Biochemist: The target is copper resistance protein C from Acinetobacter, possibly one domain of it: MKQSILGALFLSLVFMTSHSFAHTTLLSATPAMNSVITQSPEKITLNFGDEVMLMNIKLLNAQGKNIPLNYQVNHDHKKSFDIAIPQLKAGQYTIFWMIMGADGHHMKGEYRFTLQAK

The starting antibody Fv, numbered sequentially along its heavy (HC) and light (LC) chains, is: VH: EVQLVQSGAEVKKPGASVKVSCKASGYIFLSGDIHWVRQAPGQGLEWIGGILLVFGLPFYRRKFQGRVTMTADTSTSTVYMELSSLRSEDTAVYYCARMRFGDTYFTYWGQGTLVTVSS VL: DVQVTQSPSSLSASVGDRVTITCRSSESLLTSNGKNVLSWYLHKPGKAPQLLIYEASNRESGVPDRFSGSGSGTDFTLTISSLQPEDFATYYCQQDLNGISTFGQGTKVEIK

Structural biologist: All the structures and binding outcomes we discuss are computed, and none is measured.

Biochemist: What happens in the first round, HC Gly102 to Ala?

Structural biologist: This CDR-H3 glycine only grazes target Lys108 and Gly109. The substitution is predicted to be beneficial, so it enters the template, our best design so far. Alanine also brushes target Glu110, and HC Phe101 gains a backbone hydrogen bond to target Lys108, although HC Arg100 loses its salt bridge. The methyl group may steady the loop.

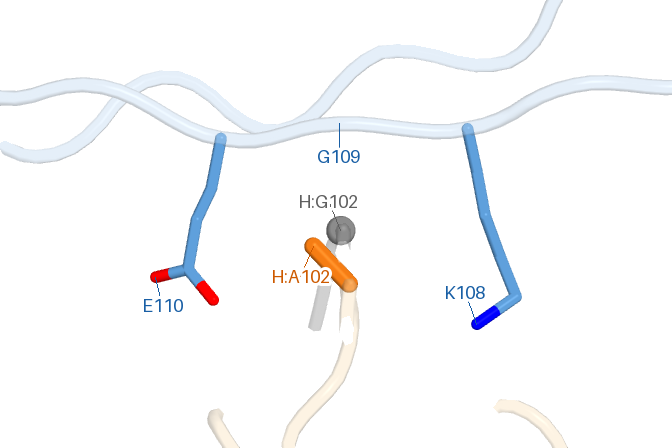
HC Gly102 to Ala, with the old residue gray, the new one orange, and target Lys108, Gly109 and Glu110 blue. Each close-up shows one of several predicted models, with close polar atoms joined by dashes; the description keeps to bonds found in a majority of the models.

Biochemist: And next door, HC Phe101 to Asn?

Structural biologist: The ring rests against target Phe96, Lys108 and Gly109. Replacing it is expected to hurt badly. Asparagine keeps the backbone hydrogen bond, but packs against only Phe96, and the pose shifts. A small amide probably covers this surface poorly, and the template keeps phenylalanine.

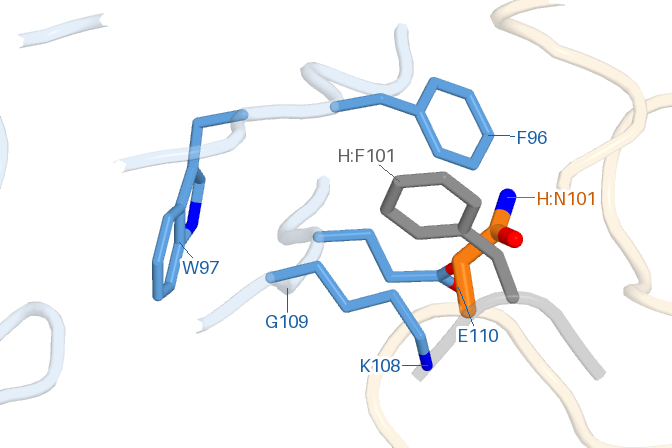
HC Phe101 to Asn, with target Phe96, Lys108 and Gly109.

Biochemist: What about LC Gly99 to Phe?

Structural biologist: That CDR-L3 glycine makes no consistent target contact. Phenylalanine is expected to help and joins the template. It lies against target Met98, His106, Met107 and Lys108, apparently filling unused space with a broad nonpolar surface. Elsewhere, HC Leu57 reaches target Met98, and HC Ala102 gains a backbone hydrogen bond to target Glu110.

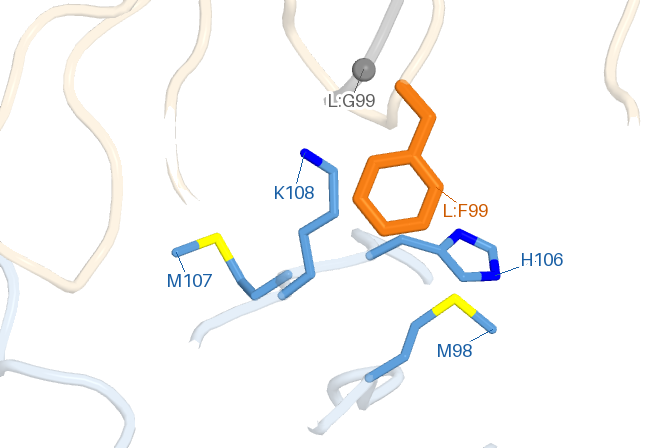
LC Gly99 to Phe, with target Met98, His106, Met107 and Lys108.

Biochemist: How does HC Phe101 to Glu fare together with HC Ala102 to Asn?

Structural biologist: The existing pair covers target Phe96 and Lys108 through Glu110. This round is predicted to be deleterious and is set aside. Glutamate leaves Phe96 and Lys108, forming a salt bridge with target Arg112 but approaching the negative Glu110. Asparagine retains alanine's packing. Lost nonpolar contact and repulsion may outweigh the bridge, though neither substitution is isolated.

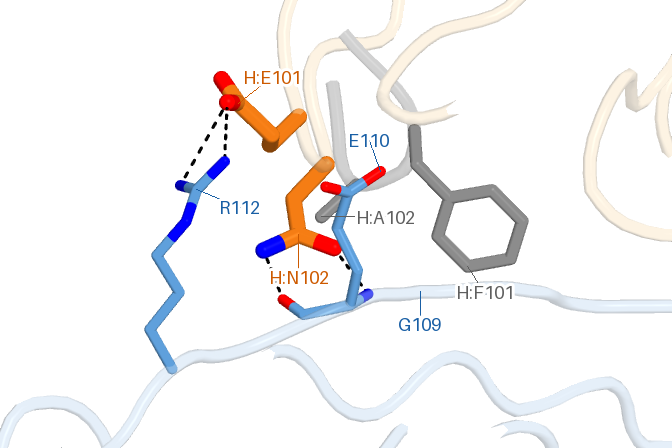
HC Phe101 to Glu and HC Ala102 to Asn near target Gly109, Glu110 and Arg112, with the old binder overlaid on the new pose.

Biochemist: In CDR-H2, what does HC Val54 to Leu do?

Structural biologist: Valine nestles against target Lys58, Leu60 and Phe96. Leucine is predicted to be strongly deleterious, so valine stays. The same residues remain in contact, but neighbouring HC Phe55 loses target Ile57 and Trp97. The longer side chain may crowd a close fit.

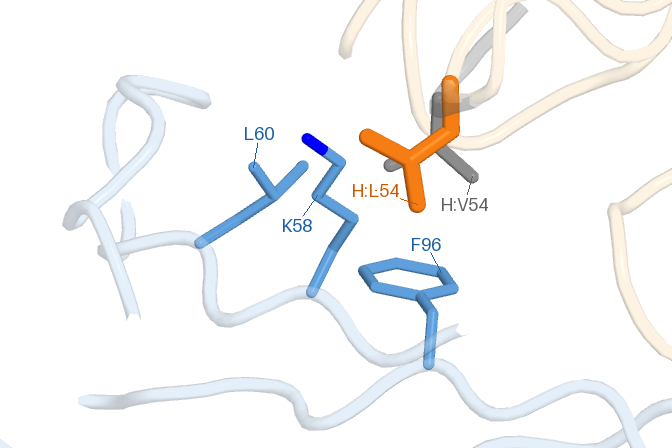
HC Val54 to Leu, with target Lys58, Leu60 and Phe96.

Biochemist: And HC Val54 to Asp?

Structural biologist: We start from the same valine contacts. Aspartate is expected to hurt severely and is dropped. No reliable pose emerges, so its contacts are unknown. Burying a charge beside target Leu60 and Phe96 could be costly, but that is conjecture.

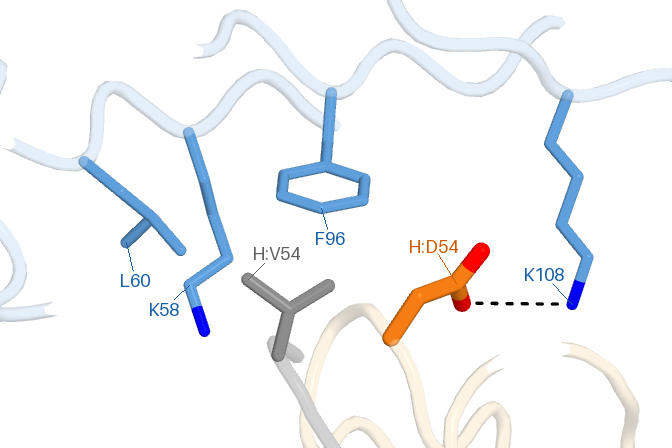
HC Val54 to Asp, with target Lys58, Leu60, Phe96 and Lys108.

Biochemist: What comes of HC Phe55 to Met?

Structural biologist: This ring spans target Asn56 through Lys58 and Phe96 through Met98. The substitution is predicted to be neutral, leaving the template unchanged. Methionine gives up Ile57 and Met98 but holds the rest, while HC Arg100 regains its salt bridge to target Glu110. A flexible hydrophobic chain seems able to stand in for the ring.

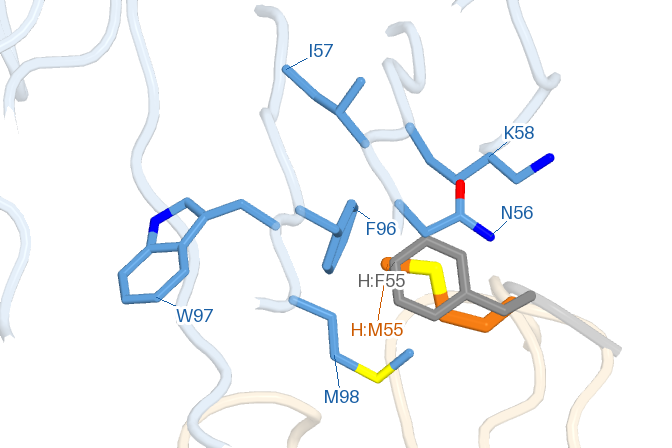
HC Phe55 to Met, with target Asn56 through Lys58 and Phe96 through Met98.

Biochemist: Suppose we pair HC Ile28 to Arg with LC Leu30 to Val?

Structural biologist: The CDR-H1 isoleucine skims target Ala62, Gln63 and Gly64, while the CDR-L1 leucine has no regular partner. Together the substitutions are expected to hurt, and neither is kept. Arginine hydrogen-bonds to the Ala62 backbone, and valine just reaches target His23. Those contacts don't explain the decline.

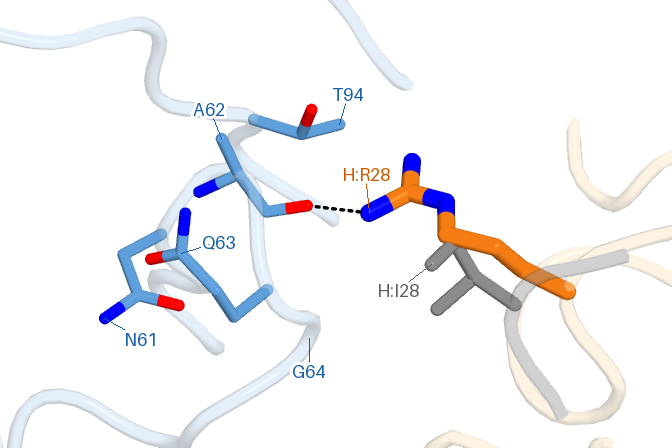
HC Ile28 to Arg, with target Ala62, Gln63 and Gly64.

Biochemist: What about HC Pro58 to Ile with HC Phe101 to Val?

Structural biologist: The CDR-H2 proline has no lasting target contact, and the phenylalanine still covers target Phe96, Lys108 and Gly109. The combination is predicted to be beneficial, and both enter the template. Valine keeps the Phe96 and Lys108 packing and the backbone hydrogen bond, while isoleucine stays off the target. HC Phe55 now reaches Lys108, and HC Arg100 pairs with target Glu110. The smaller valine may let neighbours settle, or replacing proline may relax CDR-H2; the credit can't be divided.

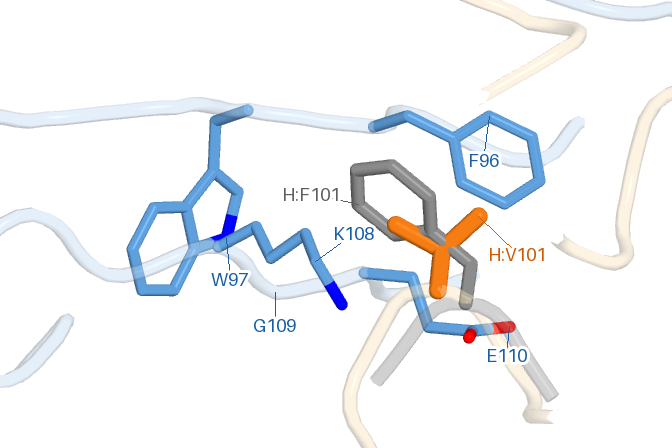
HC Phe101 to Val, with target Phe96, Lys108 and Gly109.

Biochemist: Where does HC Ser31 to Leu plus HC Val101 to Ile lead?

Structural biologist: Both existing residues touch target Phe96, and valine also packs against target Lys108. This round is predicted to be highly deleterious, so the template stands. Both replacements still meet Phe96, but isoleucine loses the Lys108 packing, and HC Ala102 loses its hydrogen bond to target Glu110. Added bulk around Phe96, from either or both, may displace CDR-H3.

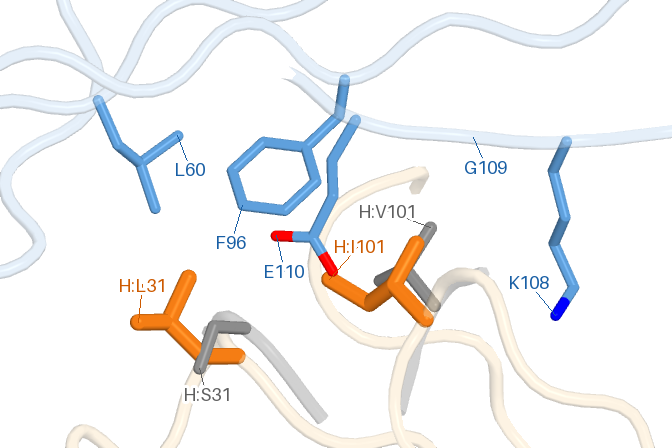
HC Ser31 to Leu and HC Val101 to Ile, with target Leu60, Phe96, Lys108 and Glu110.

Biochemist: And HC Gly32 to Ala?

Structural biologist: This CDR-H1 glycine has no stable contact with the target. Alanine is predicted to be neutral and isn't adopted. It finds no partner either, and although HC Ser31 slips off target Phe96, that appears to cost little.

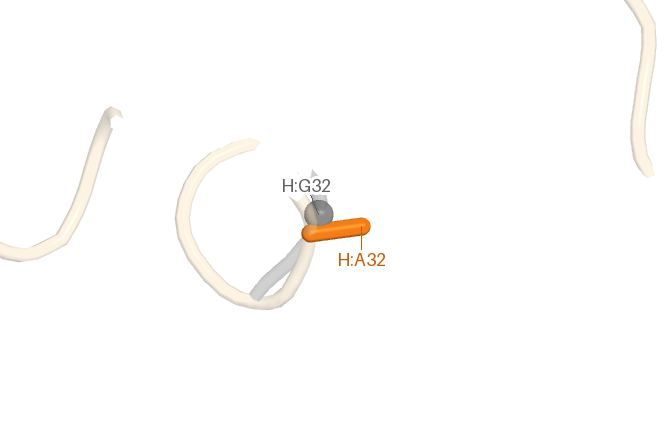
HC Gly32 to Ala, with no target residue close enough to draw.

Biochemist: What does HC Val101 to Gln do on its own?

Structural biologist: Valine sits against target Phe96 and Lys108, with a backbone hydrogen bond to the latter. Glutamine is expected to hurt, so valine remains. Those contacts survive, but the bond from HC Ala102 to target Glu110 disappears. As with asparagine, a polar amide seems a poor match beside Phe96.

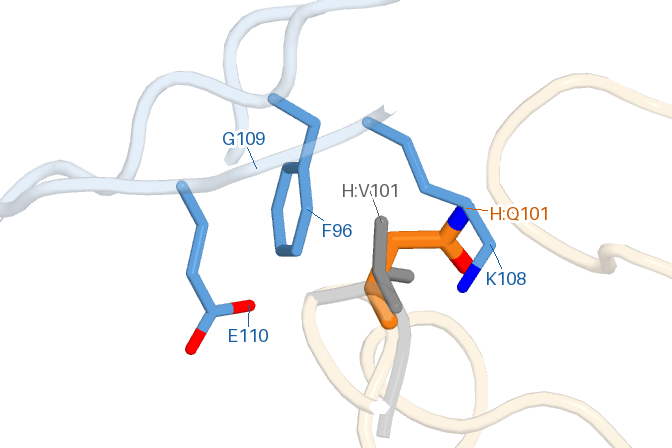
HC Val101 to Gln, with target Phe96, Lys108, Gly109 and Glu110.

Biochemist: How about HC Val54 to Glu alongside LC Ser32 to Tyr?

Structural biologist: Valine contacts target Lys58, Leu60 and Phe96, and the CDR-L1 serine hydrogen-bonds with target Thr24. The pair is expected to hurt greatly and is discarded. Glutamate retains only Phe96, while tyrosine trades the Thr24 bonds for packing against target Asp103. CDR-H3 also loses its salt bridge and hydrogen bond to target Glu110. A penalty for charge at HC position 54 would fit the aspartate result, but tyrosine may contribute.

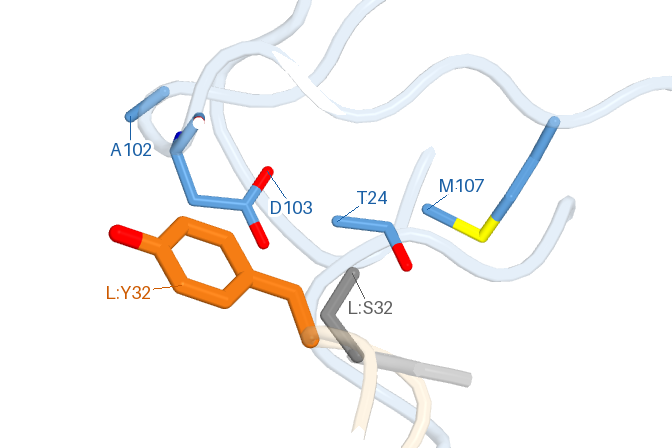
LC Ser32 to Tyr, with target Thr24, Asp103 and Met107.

Biochemist: What follows from HC Asp103 to Pro with LC Thr31 to Arg?

Structural biologist: The CDR-H3 aspartate makes a backbone hydrogen bond to target Lys108, and the CDR-L1 threonine lightly touches target Met107. The round is predicted to be deleterious, so neither carries forward. Arginine packs against Met107, but proline loses hold of the target, and the same CDR-H3 bonds to target Glu110 break. Proline's constrained backbone may distort the loop, though its effect isn't separable from arginine's.

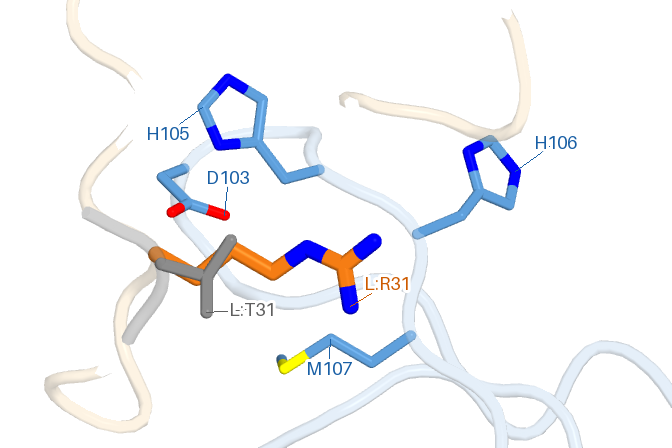
LC Thr31 to Arg, with target Asp103, His105, His106 and Met107.

Biochemist: And HC Asp33 to Trp with LC Phe99 to Leu?

Structural biologist: The CDR-H1 aspartate forms a salt bridge with target Lys108, and the phenylalanine covers target Met98 and His106 through Lys108. These substitutions are expected to hurt, and the template holds. Tryptophan touches Lys108 without balancing its charge, and leucine misses target Met107. Either loss could be responsible.

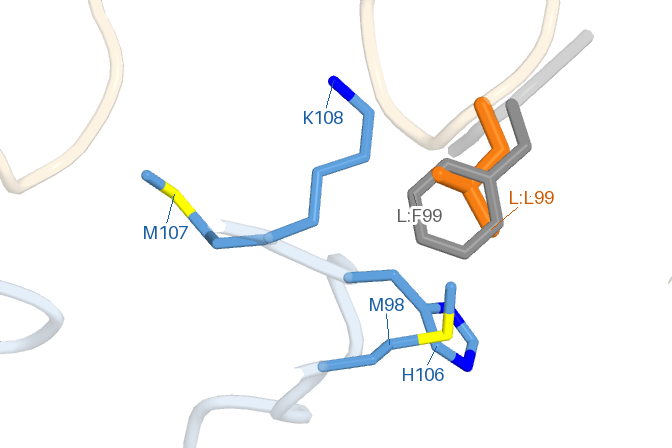
LC Phe99 to Leu, with target Met98, His106, Met107 and Lys108.

Biochemist: Which design is best overall?

Structural biologist: The one carrying HC Pro58 to Ile, HC Phe101 to Val, HC Gly102 to Ala and LC Gly99 to Phe, which is predicted to bind far better than the start: VH: EVQLVQSGAEVKKPGASVKVSCKASGYIFLSGDIHWVRQAPGQGLEWIGGILLVFGLIFYRRKFQGRVTMTADTSTSTVYMELSSLRSEDTAVYYCARMRVADTYFTYWGQGTLVTVSS VL: DVQVTQSPSSLSASVGDRVTITCRSSESLLTSNGKNVLSWYLHKPGKAPQLLIYEASNRESGVPDRFSGSGSGTDFTLTISSLQPEDFATYYCQQDLNFISTFGQGTKVEIK

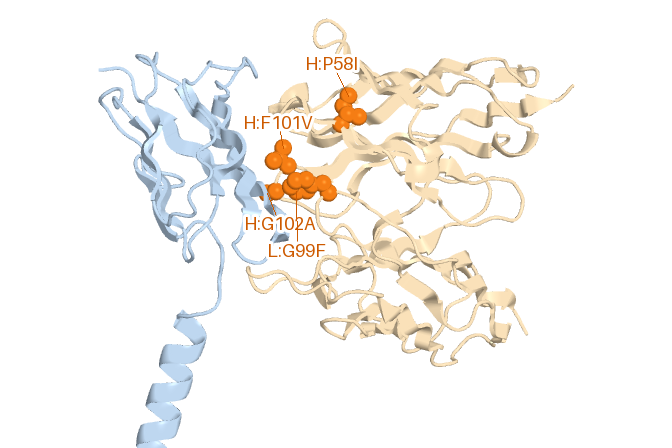
The final complex, with the target pale blue, the binder pale orange and side chains that differ from the start as orange spheres.

Biochemist: So what does this target want from a binder?

Structural biologist: The predictions favor closely fitted nonpolar side chains on its strands. That means valines at HC 54 and 101 beside target Phe96, phenylalanine or methionine at HC 55, and phenylalanine at LC 99 over target Met98 and His106 through Lys108. They also favor keeping the polar anchors: HC Asp33 and the CDR-H3 backbone on target Lys108, HC Ala102 and HC Arg100 on target Glu110, and LC Ser32 on target Thr24.

They disfavor longer or acidic side chains at HC 54 and polar ones at HC 101. Less certainly, since the evidence comes from paired substitutions, they warn against enlarging HC 31 and 101 together, placing proline at HC 103, or removing the charge at HC 33.